Researcher: The target is cytidine deaminase from Natrialba: MTDPNDDLLEAAREIQSAAHVPYSEYRVGAAIETESGEVFVGCNIENANFSNSLHAEEVAIAEAVKNGHREFVRIAVSSGRRDGVTPCGMCRQTLSEFCKPDLEVICDEGESEEPSVYTLGELLPDTISQETLE

The starting nanobody, numbered sequentially along its chain, is: EVQLAESGGGLVEPGGSLRLSCAASGRAANALRKGWGRQAPGKQRELVATIVLFGRAEYVDSVKGRFTISRDNAKNTVYLQMNSLKPEDTAVYYCNAINYGRGGEEYDSWGQGTQVTVSS

This is the structural model for those sequences.
């Protein structure tokens, strides 16, 4: 039986090689899956002004949105350091703009470890959203 | 609506080679896993090779070392290179795309098939 979480995480691991990380060499990859089962990937793009760097998760969702998708079911995140990275606060907030609290967030714990699986709601219990503002 | 279109089938002698192609469109184009199945006369369809987006290929034991699956994501195309073909490889070969739903359910899409016949 194929495990969709393992397959999605593999895609996130593989896209790391495309990252633009001349300053840190810290590669991050992300793969997001839409409600229709389509998958889009992203990798981080560093800037000499680090506050302007693009995060892998944001690149992945931007690609999906550019292709017309607004409904998502899971996202996988992997870093080259393999210390159990989760999306940062800004990435979690960006994800909450399009994603329901039940979005599965699959975090790479390394090739010899089981991945950690959270929901977006667990990672951002007090998210500012359209529902909150309305 | 056809989202998977196979080509490249034909008649080949034992020991020969053949390359199948599959053009994917719609949601099959961006499916996480794609593959090839085959159905020999009188038998059930079996998956023989699968490949993950940007990831690894997997094969059933009967084709390991002889078949190679690859995908070109820019062209939304999946290939099956079949070498050292045997008469038992004779089958209709189907392109496959696997999408996953909320909760992890698999949803398989299949093409119309292309005939491969290995005969002297």
């Amino acid at each position: 039986m194929t495990d969709p979480n393992d397959d999605l995480l593999e895609a996130a691991r593989e896209i790391q090689s495309a990252a633009h990380v001349p300053y840190s060499e810290y590669r991050v990859g992300a793969a997001i899956e839409t409600e229709s089962g389509e998958v889009f990937v992203g990798c981080n793009i560093e800037n000499a002004n680090f506050s302007n760097s693009l995060h892998a998760e944001e690149v992945a969702i931007a690609e999906a949105v550019k292709n017309g998708h607004r409904e998502f079911v899971r996202i996988a995140v992997s870093s080259g350091r393999r210390d159990g990275v989760t999306p940062c606060g800004m990435c979690r907030q960006t994800l909450s703009e399009f994603c329901k609290p039940d979005l599965e967030v699959i975090c790479d714990e390394g090739e010899s470890e089981e991945p950690s699986v959270y929901t977006l709601g667990e990672l951002l219990p007090d998210t500012i959203s359209q529902e909150t503002l309305e | 609506e056809v989202q998977l279109a196979e080509s490249g089938g034909g008649l080949v002698e034992p020991g020969g080679s053949l390359r199948l192609s599959c053009a994917a469109s719609g949601r099959a184009a961006n499916a996480l896993r794609k593959g090839w199945g085959r159905q020999a006369p009188g038998k059930q369809r079996e998956l023989v090779a699968t490949i993950v987006l940007f990831g690894r290929a997997e094969y059933v034991d009967s084709v390991k070392g002889r078949f190679t699956i690859s995908r070109d994501n820019a062209k939304n195309t999946v290939y099956l290179q079949m070498n050292s073909l045997k008469p038992e490889d004779t089958a209709v070969y189907y392109c496959n795309a696997i999408n996953y739903g909320r909760g992890g359910e698999e949803y398989d899409s299949w093409g119309q098939g292309t005939q491969v016949t290995v005969s002297s």

Modeller: All structures and binding outcomes here are computed predictions, with no experimental measurement behind them.

Researcher: Does changing the binder's Val52 to Leu raise, lower or preserve predicted binding?

Modeller: It raises it, so this variant becomes the incumbent, the design that later substitutions build on. Both side chains lie against the target's helical Asp7 and Glu10, and the longer leucine may fit this CDR2 site more snugly. The gain comes even though binder Leu53 loses its contact with target Val39, and binder Arg56 its backbone hydrogen bond to Glu10.

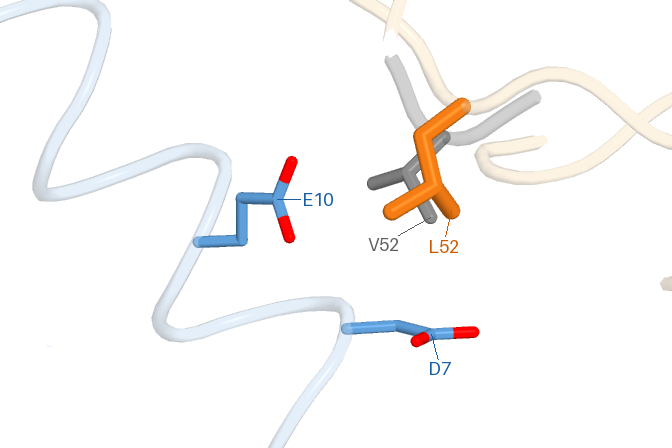
Val52 to Leu beside target Asp7 and Glu10, with the old side chain gray, the new one orange and target residues blue. Dashes in these pictures mark polar contacts in a single prediction; the description keeps to bonds found in a majority of the models.

Researcher: Would you estimate that Leu52 to Tyr improves, impairs or maintains binding?

Modeller: It is predicted to impair it severely. Leucine rests against target Asp7 and Glu10, whereas the tyrosine variant has no reliable placement on the target. The ring may be too bulky so near the helix. Leu52 stays.

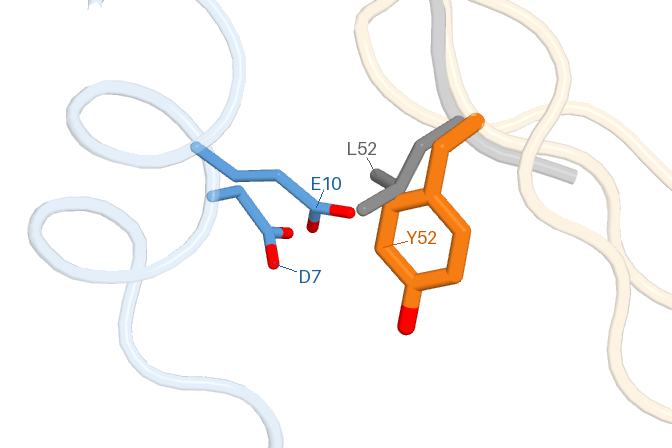
Leu52 to Tyr, with target Asp7 and Glu10.

Researcher: What happens to binding with Gly26 to Asp, in CDR1?

Modeller: It is expected to stay about level, so the incumbent stands. Either residue only grazes target Glu38, which may be why an added negative charge is tolerated. Binder Leu52 also slips off target Glu10, at no evident cost.

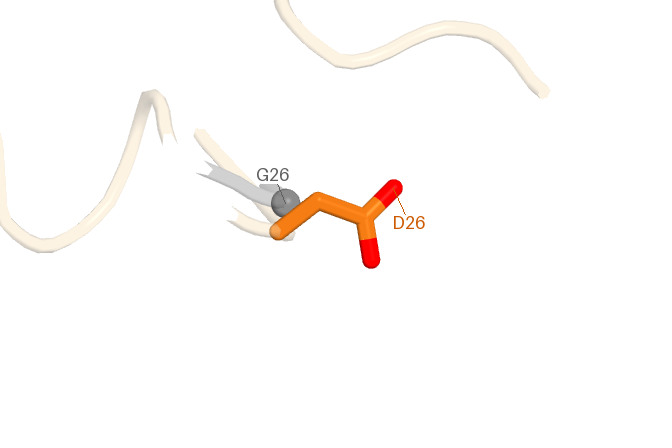
Gly26 to Asp, with no target residue near enough to draw.

Researcher: If Leu52 to Ala and Tyr100 to Met were made together, would the binder lose grip?

Modeller: Yes, its modelled grip would loosen greatly, and neither is kept. Alanine gives up leucine's packing and only brushes target Asp7. In CDR3, methionine keeps tyrosine's contact with target Pro4 and adds Glu33. Losing either the leucine's bulk or the aromatic ring could matter, but this round cannot separate them.

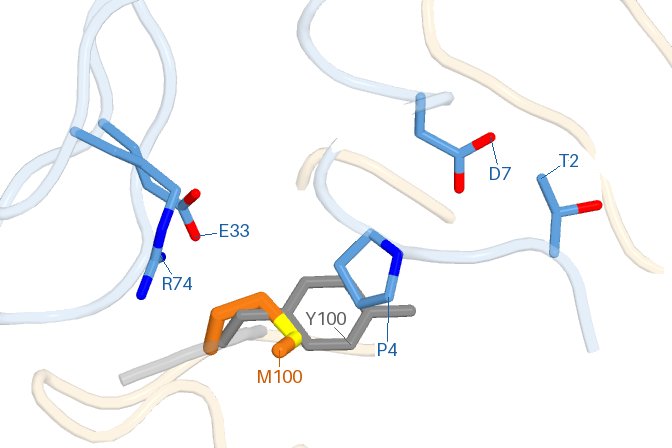
Tyr100 to Met, with target Pro4, Asp7 and Glu33 among its neighbours.

Researcher: Does pairing Asn30 to Arg with Tyr100 to Leu raise, lower or preserve binding?

Modeller: It lowers predicted binding sharply, leaving no dependable bound structure, so both are dropped. In the incumbent, CDR1's Asn30 hydrogen-bonds to target Glu38, lies against Phe40 and pairs backbone to backbone with Val39. A long arginine might disrupt that close fit to the strand, but the ring on target Pro4 is removed at the same time, so the blame is uncertain.

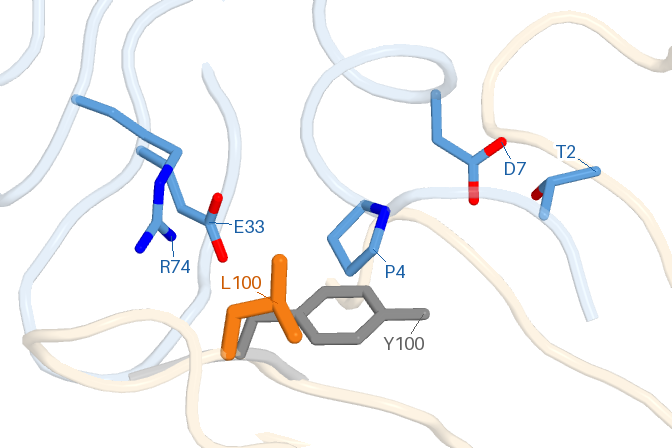
Tyr100 to Leu, with target Thr2, Pro4, Asp7, Glu33 and Arg74.

Researcher: Is Arg102 to Met, in CDR3, likely to improve, impair or maintain binding?

Modeller: The prediction is that it impairs it. Arginine forms salt bridges with the target's loop residues Glu35 and Asp102. Methionine preserves the packing against target Val73 but loses both bridges, which apparently outweighs any relief from removing a positive charge near target Lys100. Arg102 stays.

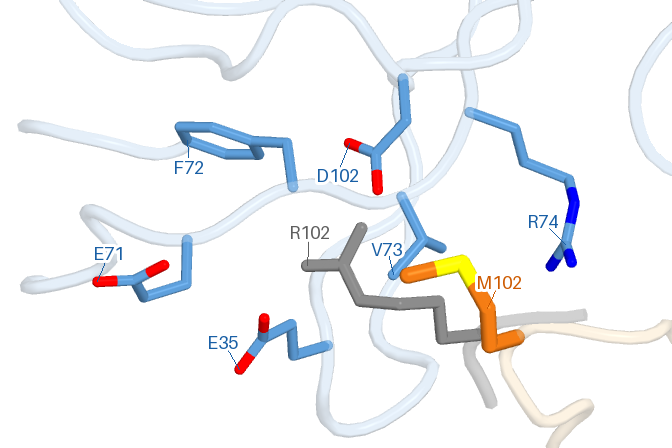
Arg102 to Met, with target residues including Glu35, Val73 and Asp102.

Researcher: What happens to binding in the Tyr100 to Glu variant?

Modeller: Computed binding falls steeply, and the substitution is discarded. Tyrosine sits against target Pro4, while the glutamate variant cannot be placed with confidence. A carboxylate is plausibly a poor partner for proline's nonpolar ring, especially with the target's acidic Asp7 and Glu33 nearby.

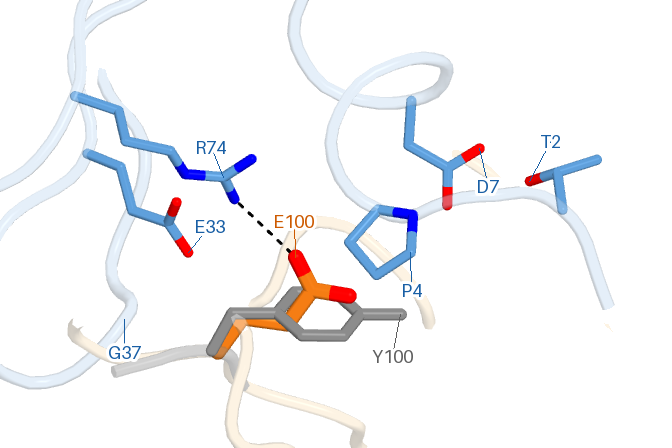
Tyr100 to Glu, with target residues including Pro4, Asp7 and Glu33.

Researcher: With Tyr100 to Leu alone, would the binder lose grip?

Modeller: Yes, its predicted grip would loosen, so tyrosine remains. Leucine still touches target Pro4, so the contacts alone do not explain the drop. A flat aromatic face may suit proline better than a branched aliphatic side chain does.

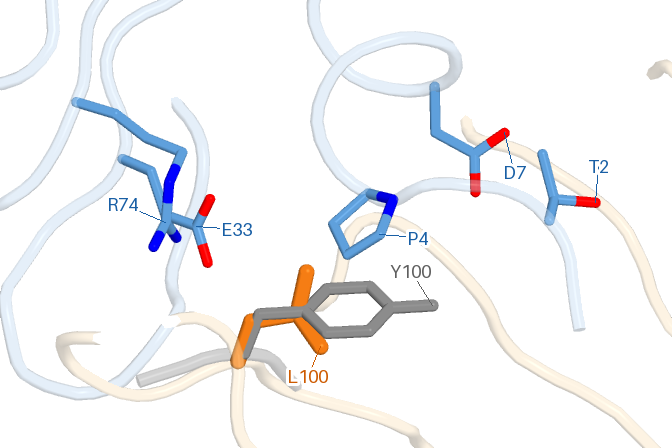
Tyr100 to Leu, near target Thr2, Pro4, Asp7, Glu33 and Arg74.

Researcher: Does Leu52 to His raise, lower or preserve binding?

Modeller: It lowers it in the prediction, and leucine is retained. Histidine keeps the contacts with target Asp7 and Glu10, reaches Ala11 and hydrogen-bonds to the Asp7 backbone. Meanwhile binder Arg33 loses touch with target Thr2. That loss, or the cost of partly burying a polar ring, may outweigh the added contacts.

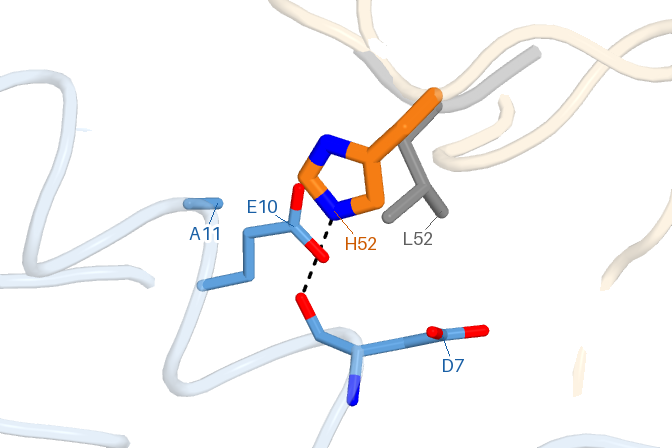
Leu52 to His, with target Asp7, Glu10 and Ala11.

Researcher: Would Leu52 to Asn together with Gly103 to Asp improve, impair or maintain binding?

Modeller: They are expected to impair it badly, and the incumbent holds. No convincing bound arrangement emerges. Asparagine puts a polar group where leucine meets target Asp7 and Glu10. Binder Gly103 has no lasting target contact, but aspartate there could restrict CDR3 or be repelled by this acidic surface. Either substitution could be responsible.

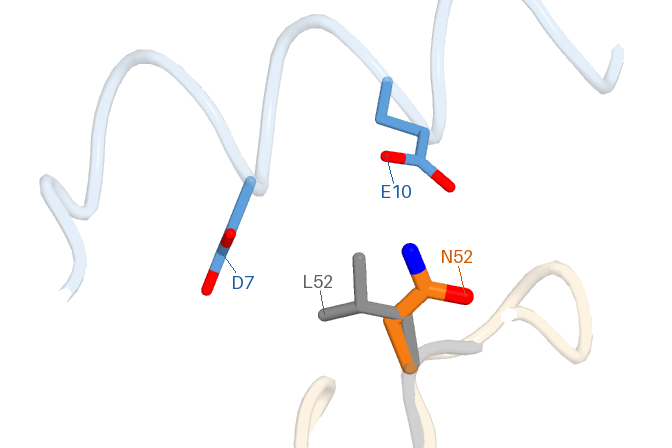
Leu52 to Asn, overlaid on the earlier design's pose, with target Asp7 and Glu10.

Researcher: What happens to binding with Leu32 to Ala, in CDR1?

Modeller: Predicted binding goes up, and Ala32 joins Leu52 in the incumbent. Leu32 touches target Asp7, Leu8 and Val39, whereas alanine keeps only Val39. However, binder Tyr100 now settles against Asp7 as well. Trimming one side chain may let a neighbouring loop seat better.

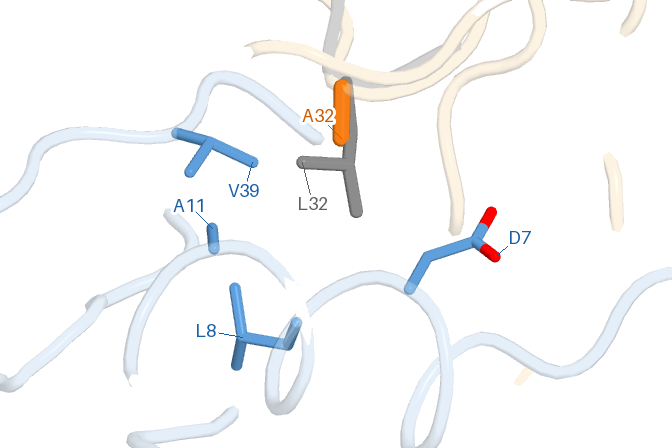
Leu32 to Ala, with target Asp7, Leu8, Ala11 and Val39.

Researcher: If Tyr100 to Leu were made on this incumbent, would it lose grip?

Modeller: Yes, its modelled grip would loosen drastically, so Tyr100 stays. Here tyrosine lies against target Pro4 and Asp7 and also hydrogen-bonds to Asp7. With leucine there is no trustworthy placement. The penalty is larger than before, perhaps because tyrosine now does more at the interface.

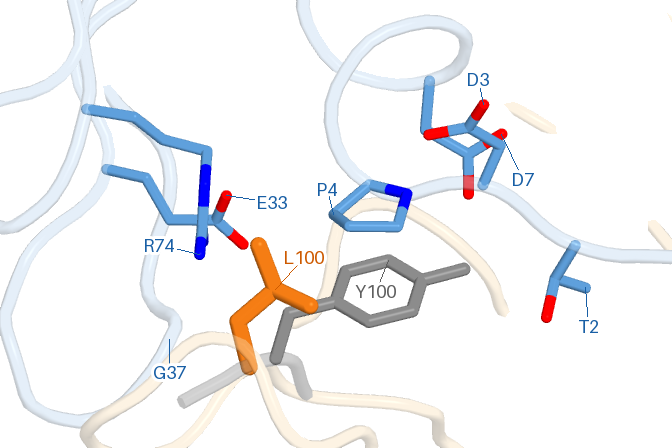
Tyr100 to Leu, overlaid on the earlier design's pose, with target residues including Pro4 and Asp7.

Researcher: Do Leu53 to Gly and Tyr100 to Met together raise, lower or preserve binding?

Modeller: They lower computed binding greatly, and neither carries forward. The variant has no well-defined bound position. Leu53 only skims target Ala11, Val39 and Val41, though glycine could make CDR2 too flexible. Methionine lacks the ring and hydroxyl that tyrosine offers target Pro4 and Asp7. Their separate effects are unknown.

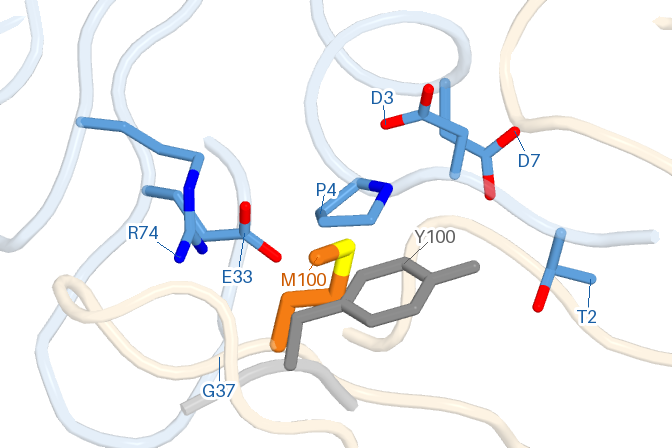
Tyr100 to Met, overlaid on the earlier design's pose, with target residues including Pro4 and Asp7.

Researcher: Would you expect Gly104 to Lys with Asp108 to Leu, both in CDR3, to improve, impair or maintain binding?

Modeller: They are predicted to improve it, and both enter the incumbent. Glycine hardly reaches target Pro4 and Arg74, while lysine rests on Pro4 and forms a salt bridge with target Glu104. Binder position 108 makes no persistent contact either way, although removing its negative charge could suit an acidic target. Elsewhere, binder Ala32 loses its packing with target Val39, and binder Leu52 with Asp7 and Glu10. The new bridge is a plausible source of the gain, but neither substitution is tested alone.

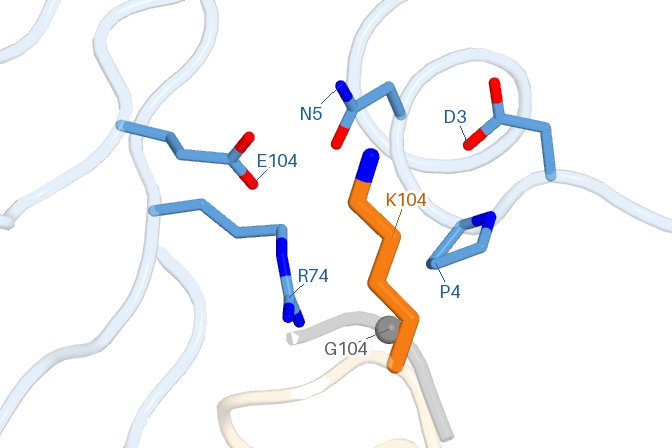
Gly104 to Lys, with target residues including Pro4, Arg74 and Glu104.

Researcher: What happens to binding in the Arg102 to Lys variant?

Modeller: It is predicted to stay roughly put, so the incumbent keeps arginine. Lysine retains the salt bridge to target Asp102, the contact with Val73 and the backbone hydrogen bond to Arg74. It loses the bridge to target Glu35, but also the close approach to the target's positive Lys100, and these changes may offset each other.

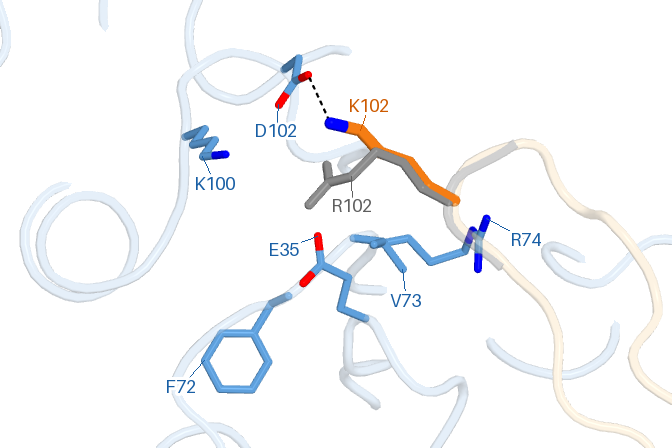
Arg102 to Lys, with target residues including Glu35, Val73, Lys100 and Asp102.

Researcher: If Gly101 to Gln were made in CDR3, would the binder lose grip?

Modeller: Yes, its predicted grip would loosen a great deal, and glycine stays. The backbone hydrogen bond to target Arg74 survives, binder Arg27 gains a contact with target Ser36, and binder Arg102 gains a hydrogen bond to the backbone of target Phe72. These contacts do not account for the loss. The loop may need glycine's small size or backbone freedom.

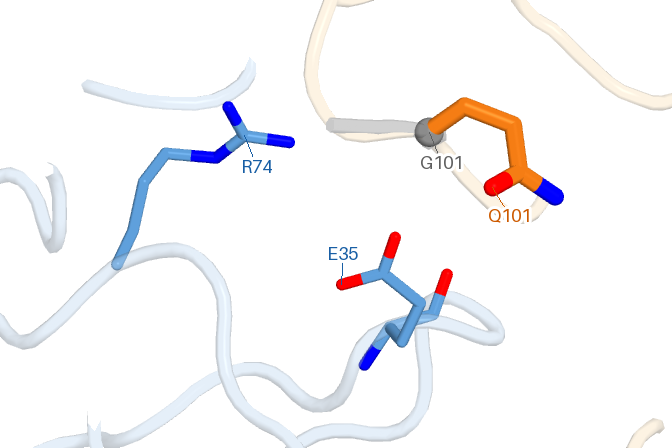
Gly101 to Gln, with target Glu35 and Arg74.

Researcher: Which design comes out best overall?

Modeller: The one carrying Leu32 to Ala, Val52 to Leu, Gly104 to Lys and Asp108 to Leu. It is predicted to bind far better than the start, with a confidently modelled interface: EVQLAESGGGLVEPGGSLRLSCAASGRAANAARKGWGRQAPGKQRELVATILLFGRAEYVDSVKGRFTISRDNAKNTVYLQMNSLKPEDTAVYYCNAINYGRGKEEYLSWGQGTQVTVSS

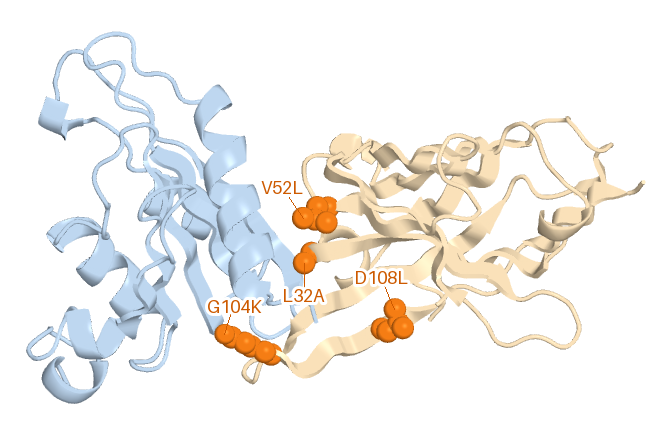
The final complex, with the target pale blue, the binder pale orange and side chains that differ from the start as orange spheres.

Researcher: What does this target want from a binder?

Modeller: The predictions favor positive side chains facing its acidic residues. Binder Arg33 pairs with target Asp7, binder Arg56 with target Glu10, and binder Lys104 with target Glu104. Binder position 102 reaches target Asp102 and does about equally well with arginine or lysine.

Along the target's strand, binder Arg27, Asn30 and Asn99 engage Gly37 to Phe40, while binder Phe54 covers target Ala11, Glu14, Ile15 and Val41. These four binder residues persist throughout, though none is varied alone.

The predictions also favor tyrosine at binder position 100, against target Pro4, glycine at 101 and a small side chain at 32. Leucine fares best of those tried at 52, although its packing is gone in the final design. They argue against a bulky or polar ring at 52, leucine or glutamate at 100, glutamine at 101 and loss of the positive charge at 102, even where a substitution adds contacts.